# Designing a minibinder against an anti-sigma factor antagonist

The target is an anti-sigma factor antagonist from unclassified Spirochaetota, or possibly one domain of it.

Target sequence: MNVRTKNIGNITVIYLYGRLDIFEAELAEKDIFDIADKNNSSDIILVLDGLDYLSSSGLRIFISLKRHLENNGCQLFLSNKSNNAVNIFFRIVNIKDMFVIFETEEEALHYLAGAGNIYRAKLPHDEPVLSVNK

Starting minibinder, 66 residues: SRRRREAREVLRFLLEIFLDFSRSHPGAQKNVEKVKKILRDGEPTEESVEEAAKALRRFLYYYLQQ

The site is mostly helical. It combines hydrophobic target residues, including L59, I63, I92, V93 and M98, with polar and charged ones such as S57, R60, R67, N94 and D97. The binder faces it with helices 1 and 3.

All structures and effects here come from a structure prediction model, with no binding measurements behind them. Each variant is compared with the working design, the best one so far.

## R57T

Problem: Binder R57, in helix 3, forms a salt bridge with target D97, hydrogen-bonds to the N94 backbone and rests against M98. What does threonine do here?

Solution: The variant ranks far worse, and R57 stays. The model cannot place the binder with confidence. Threonine is probably too short to replace arginine's polar links.

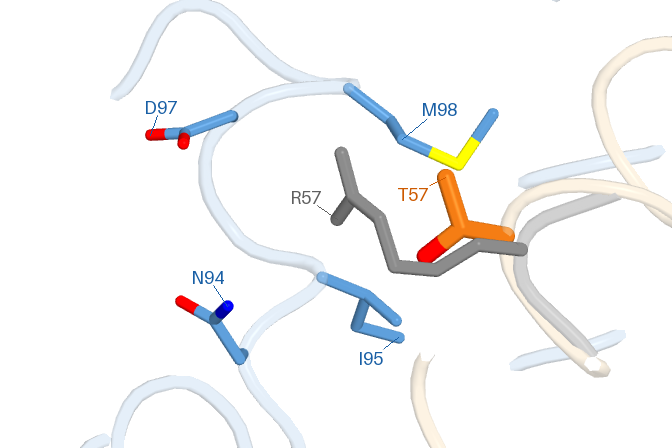
R57T is shown with the old side chain in gray, the new one in orange, and target N94, I95, D97 and M98 in blue. In every panel, a dashed line is a polar contact in that particular model; only those that persist from model to model count as bonds in the text.

## R57I

Problem: The same arginine, linked to target N94, D97 and M98, becomes isoleucine. How does predicted binding respond?

Solution: It is reduced, so arginine remains. Isoleucine lies against target N94, I95 and M98 without the polar links, and binder D20 stops packing against target S57. Hydrophobic contact may explain why it costs less than threonine.

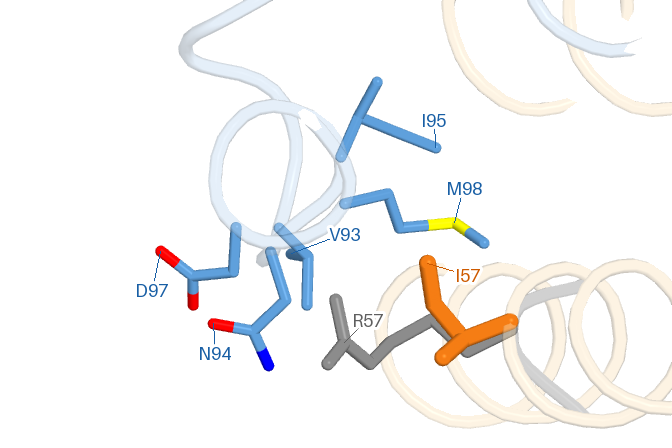
R57I appears beside target V93, N94, I95, D97 and M98.

## A53N

Problem: Binder A53, in helix 3, has no consistent contact with the target. What follows from asparagine?

Solution: Predicted binding is improved, and A53N joins the working design. Asparagine hydrogen-bonds to the backbone of target I92 and touches V93. Its amide apparently bridges a gap that alanine cannot.

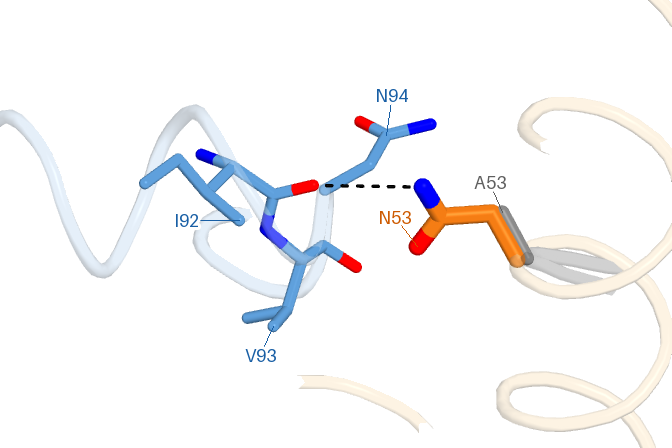
A53N is drawn with target I92, V93 and N94.

## E16R

Problem: Binder E16, in helix 1, only grazes target S56. What is the effect of reversing its charge?

Solution: The ranking is about the same, and E16 stays. Arginine also just brushes S56, suggesting that charge matters little at this edge.

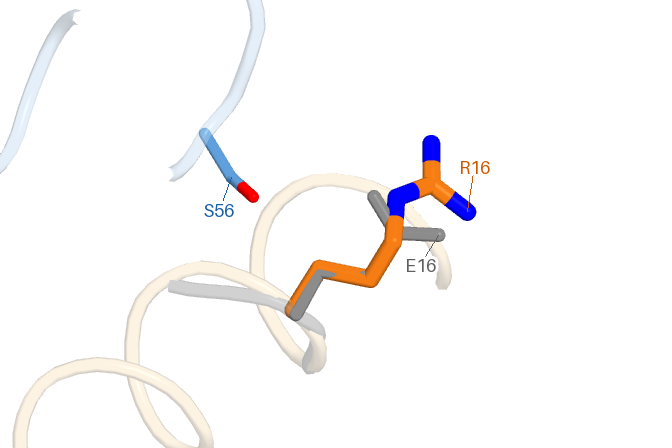
E16R is shown near target S56.

## L60F

Problem: Binder L60, in helix 3, sits against target I63 and M98. How does phenylalanine compare?

Solution: It is predicted to weaken binding and is dropped. The ring keeps both partners and reaches target K66, while binder L56 and R57 gain packing against target M98 and D97, respectively. However, binder L64 loses target I63, so the bulk may disturb the neighboring fit.

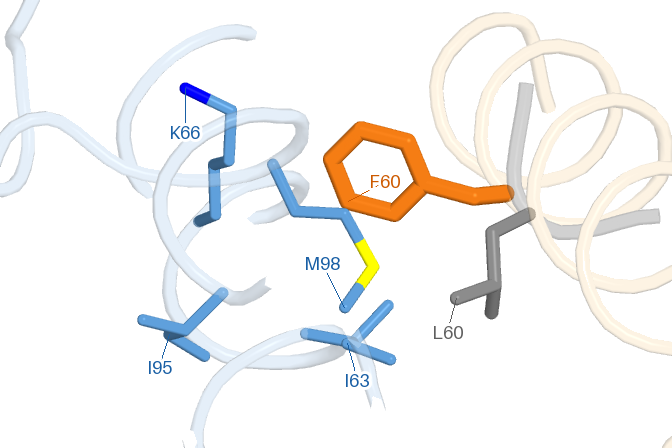
L60F appears among target I63, K66, I95 and M98.

## L60Y

Problem: Tyrosine now replaces that leucine against target I63 and M98. Where does this variant rank?

Solution: It ranks about level, so L60 stays. Tyrosine touches target I63, K66 and M98 and hydrogen-bonds to the M98 backbone. Binder F13 and R57 gain packing against target I92 and D97, while binder L14 and L64 lose target V93 and I63, respectively. The hydroxyl's bond may offset the cost of a ring.

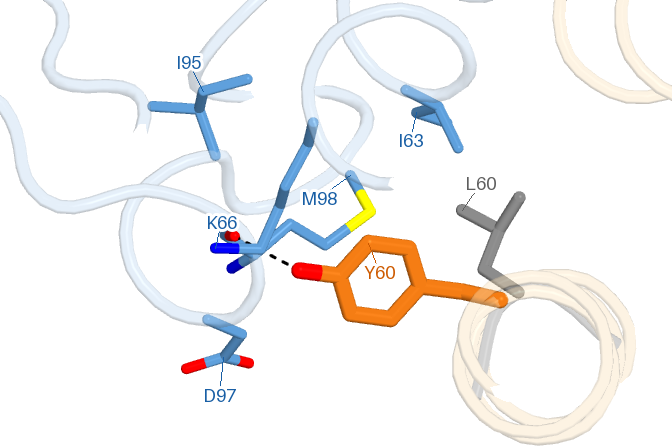
L60Y is drawn with target I63, K66, I95, D97 and M98.

## K36R

Problem: Binder K36, in helix 2, has no regular target partner. What happens with arginine?

Solution: Predicted binding is essentially unchanged, and K36 remains. Arginine finds no partner either, probably because this position lies away from the site.

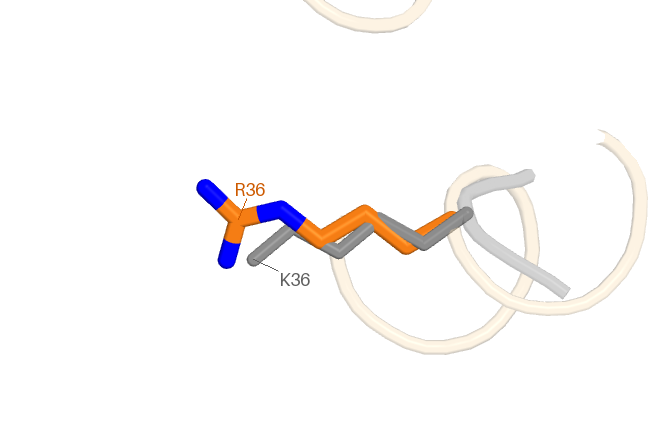
K36R is shown with no target residue close enough to draw.

## D20A

Problem: Binder D20, in helix 1, lies against target S57 and R60, with a hydrogen bond to the former and a salt bridge to the latter. How does alanine fare?

Solution: The ranking hardly moves, and D20 is retained. Alanine keeps only packing against target R60. The polar links may gain little over the same groups interacting with water.

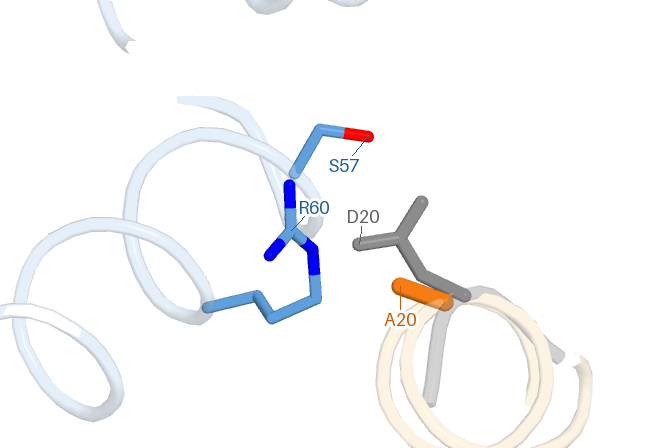
D20A appears beside target S57 and R60.

## L64Y

Problem: Binder L64, in helix 3, nestles against target I63, K66 and R67. What does tyrosine do?

Solution: Predicted binding is sharply reduced, so leucine stays. No reliable bound arrangement emerges, leaving no contacts to interpret. The long, rigid side chain may not fit here.

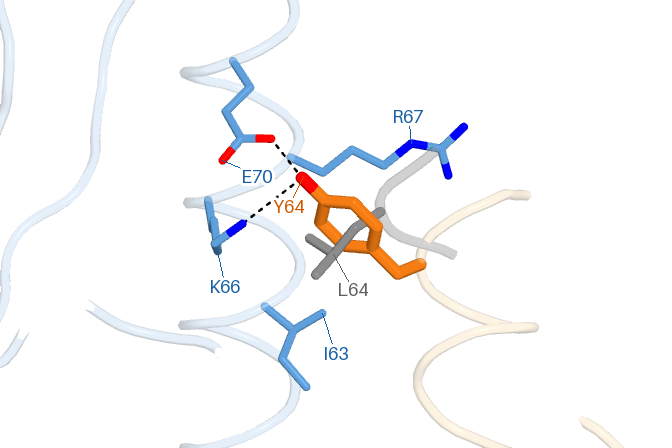
L64Y is shown with target I63, K66, R67 and E70.

## Y63F

Problem: Binder Y63, in helix 3, touches target I63, S64 and R67 and hydrogen-bonds to S64 and R67. What comes of removing its hydroxyl?

Solution: The variant ranks better, and Y63F is carried forward. Phenylalanine keeps the packing without the hydrogen bonds. The contacts alone do not explain the gain; perhaps those bonds do not repay the cost of taking the hydroxyl out of water.

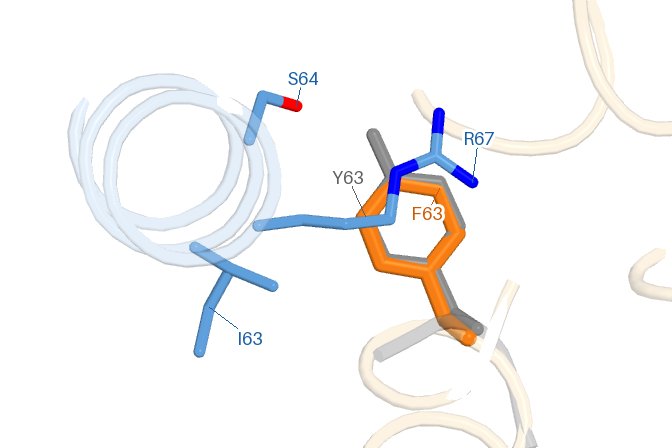
Y63F is drawn beside target I63, S64 and R67.

## F13L

Problem: Binder F13, in helix 1, contacts target S55, S56, F89 and V93. How does leucine compare?

Solution: This mutation is predicted to strengthen binding and enters the working design. Leucine keeps hydrophobic F89 and V93 but leaves the serines. Binder N53 gains hydrogen bonds to target N94 and the V93 backbone, so the smaller residue may let the binder settle more favorably.

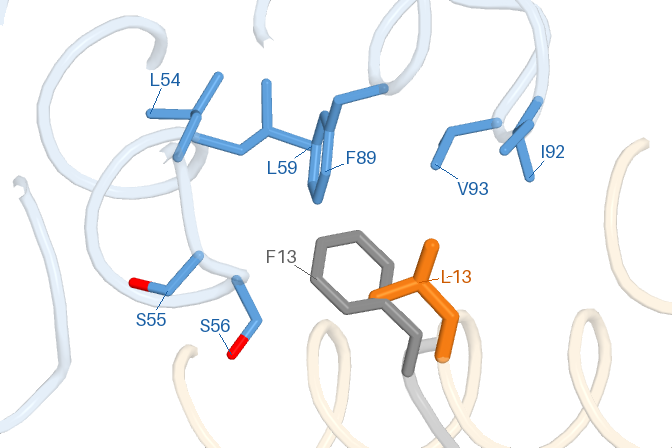
F13L appears among target L54, S55, S56, L59, F89, I92 and V93.

## E6A

Problem: Binder E6, in helix 1, makes no lasting target contact. What does alanine change?

Solution: Predicted binding is about the same, and E6 stays. Alanine does not engage the target either, so the charge seems dispensable.

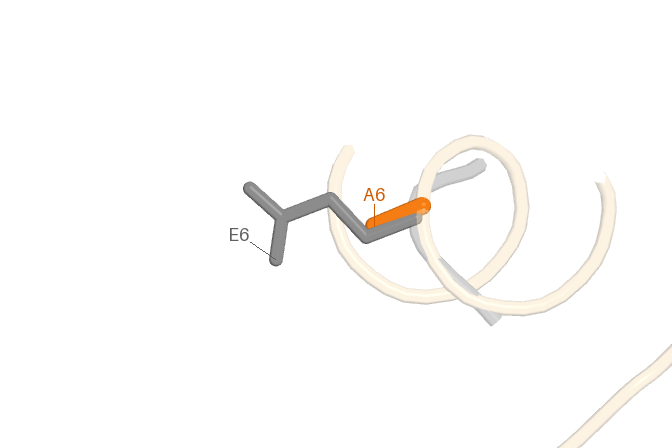
E6A is shown without target residues, none being near enough.

## E16D

Problem: Binder E16, lightly touching target S56, is shortened to aspartate. What is the result?

Solution: The variant ranks roughly level and is set aside. The faint contact persists. Together with E16R, this suggests a position tolerant of both length and charge.

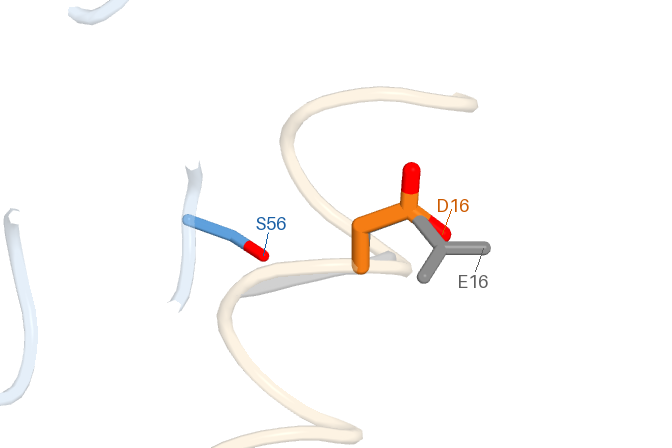
E16D is drawn near target S56.

## E46P

Problem: Binder E46, in helix 3, lacks a stable target contact. How does proline fare?

Solution: Predicted binding is practically unchanged, and E46 remains. Proline adds no contact. It often disrupts helices, but may be tolerated this early in one.

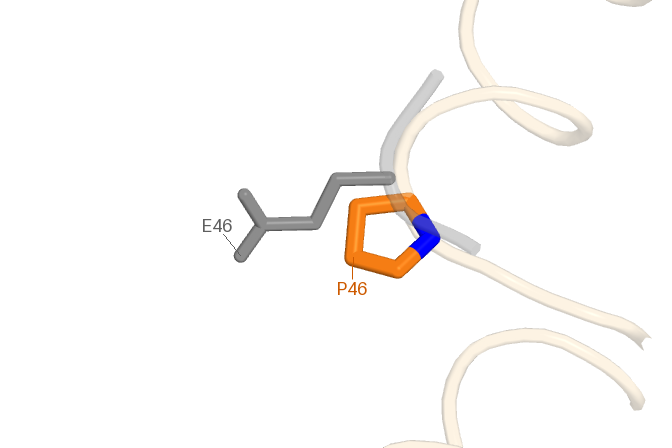
E46P appears with no target residue in drawing range.

## Y61R

Problem: In the working design, binder Y61 of helix 3 only skims target M98. What happens with arginine?

Solution: The ranking holds about steady, so Y61 stays. Arginine's contact with M98 is similarly slight, implying that the ring contributes little.

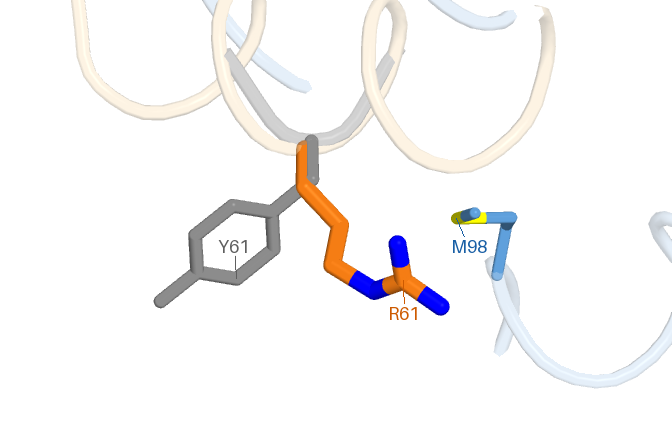
Y61R is shown beside target M98.

## R23K

Problem: Binder R23, in helix 1, does not consistently reach the target. What does lysine do?

Solution: It leaves predicted binding about unchanged and is not adopted. Lysine keeps the charge and likewise lacks a partner, which probably explains the result.

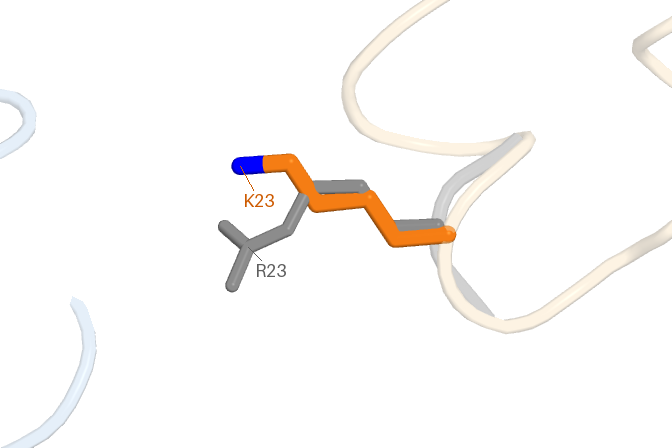
R23K is drawn with no target residue near enough to include.

## S48N

Problem: Binder S48, in helix 3, has no persistent target contact. How does asparagine rank?

Solution: The two rank about equally, and S48 stays. Unlike at binder position 53, asparagine finds no partner, presumably because the target is out of reach.

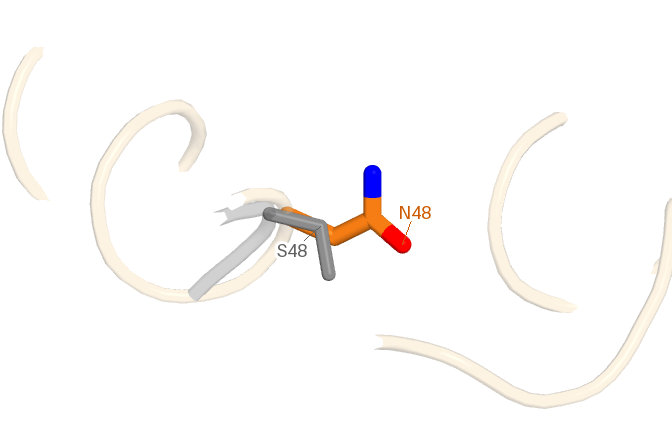
S48N is shown with the target too distant to draw.

## The final design

The best design overall carries F13L+A53N+Y63F. It ranks far better than the start, and its interface is predicted with confidence.

Final sequence: SRRRREAREVLRLLLEIFLDFSRSHPGAQKNVEKVKKILRDGEPTEESVEEANKALRRFLYYFLQQ

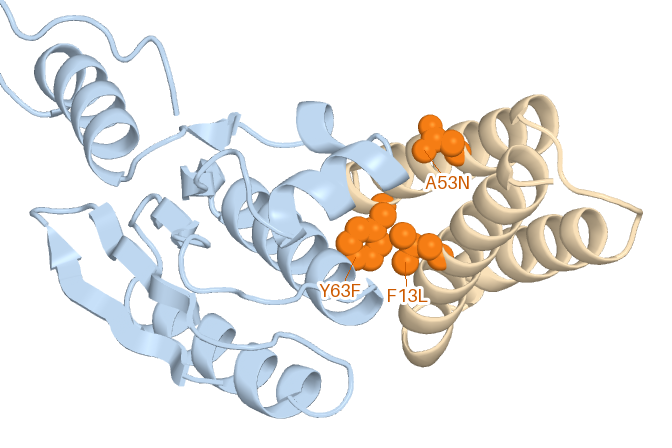
The final complex has the target in pale blue, the binder in pale orange and the mutated side chains as orange spheres.

## What this target wants from a binder

The predictions favor a closely fitted hydrophobic face. On helix 1, leucine is preferred to phenylalanine at position 13, against target F89 and V93. Binder V10, I17 and F21 extend that face, though no variant tests them. On helix 3, binder L60, F63 and L64 gather around target I63, with phenylalanine preferred to tyrosine at binder position 63.

The favored polar residues are binder N53, bonding to target V93 and N94, and binder R57, reaching target N94 and D97. Binder D20 also makes polar links, but alanine does about as well. The mutations tried at binder positions 6, 16, 23, 36, 46, 48 and 61 make little difference.

The predictions argue against isoleucine at binder position 57 and phenylalanine at 60, and most strongly against threonine at 57 and tyrosine at 64.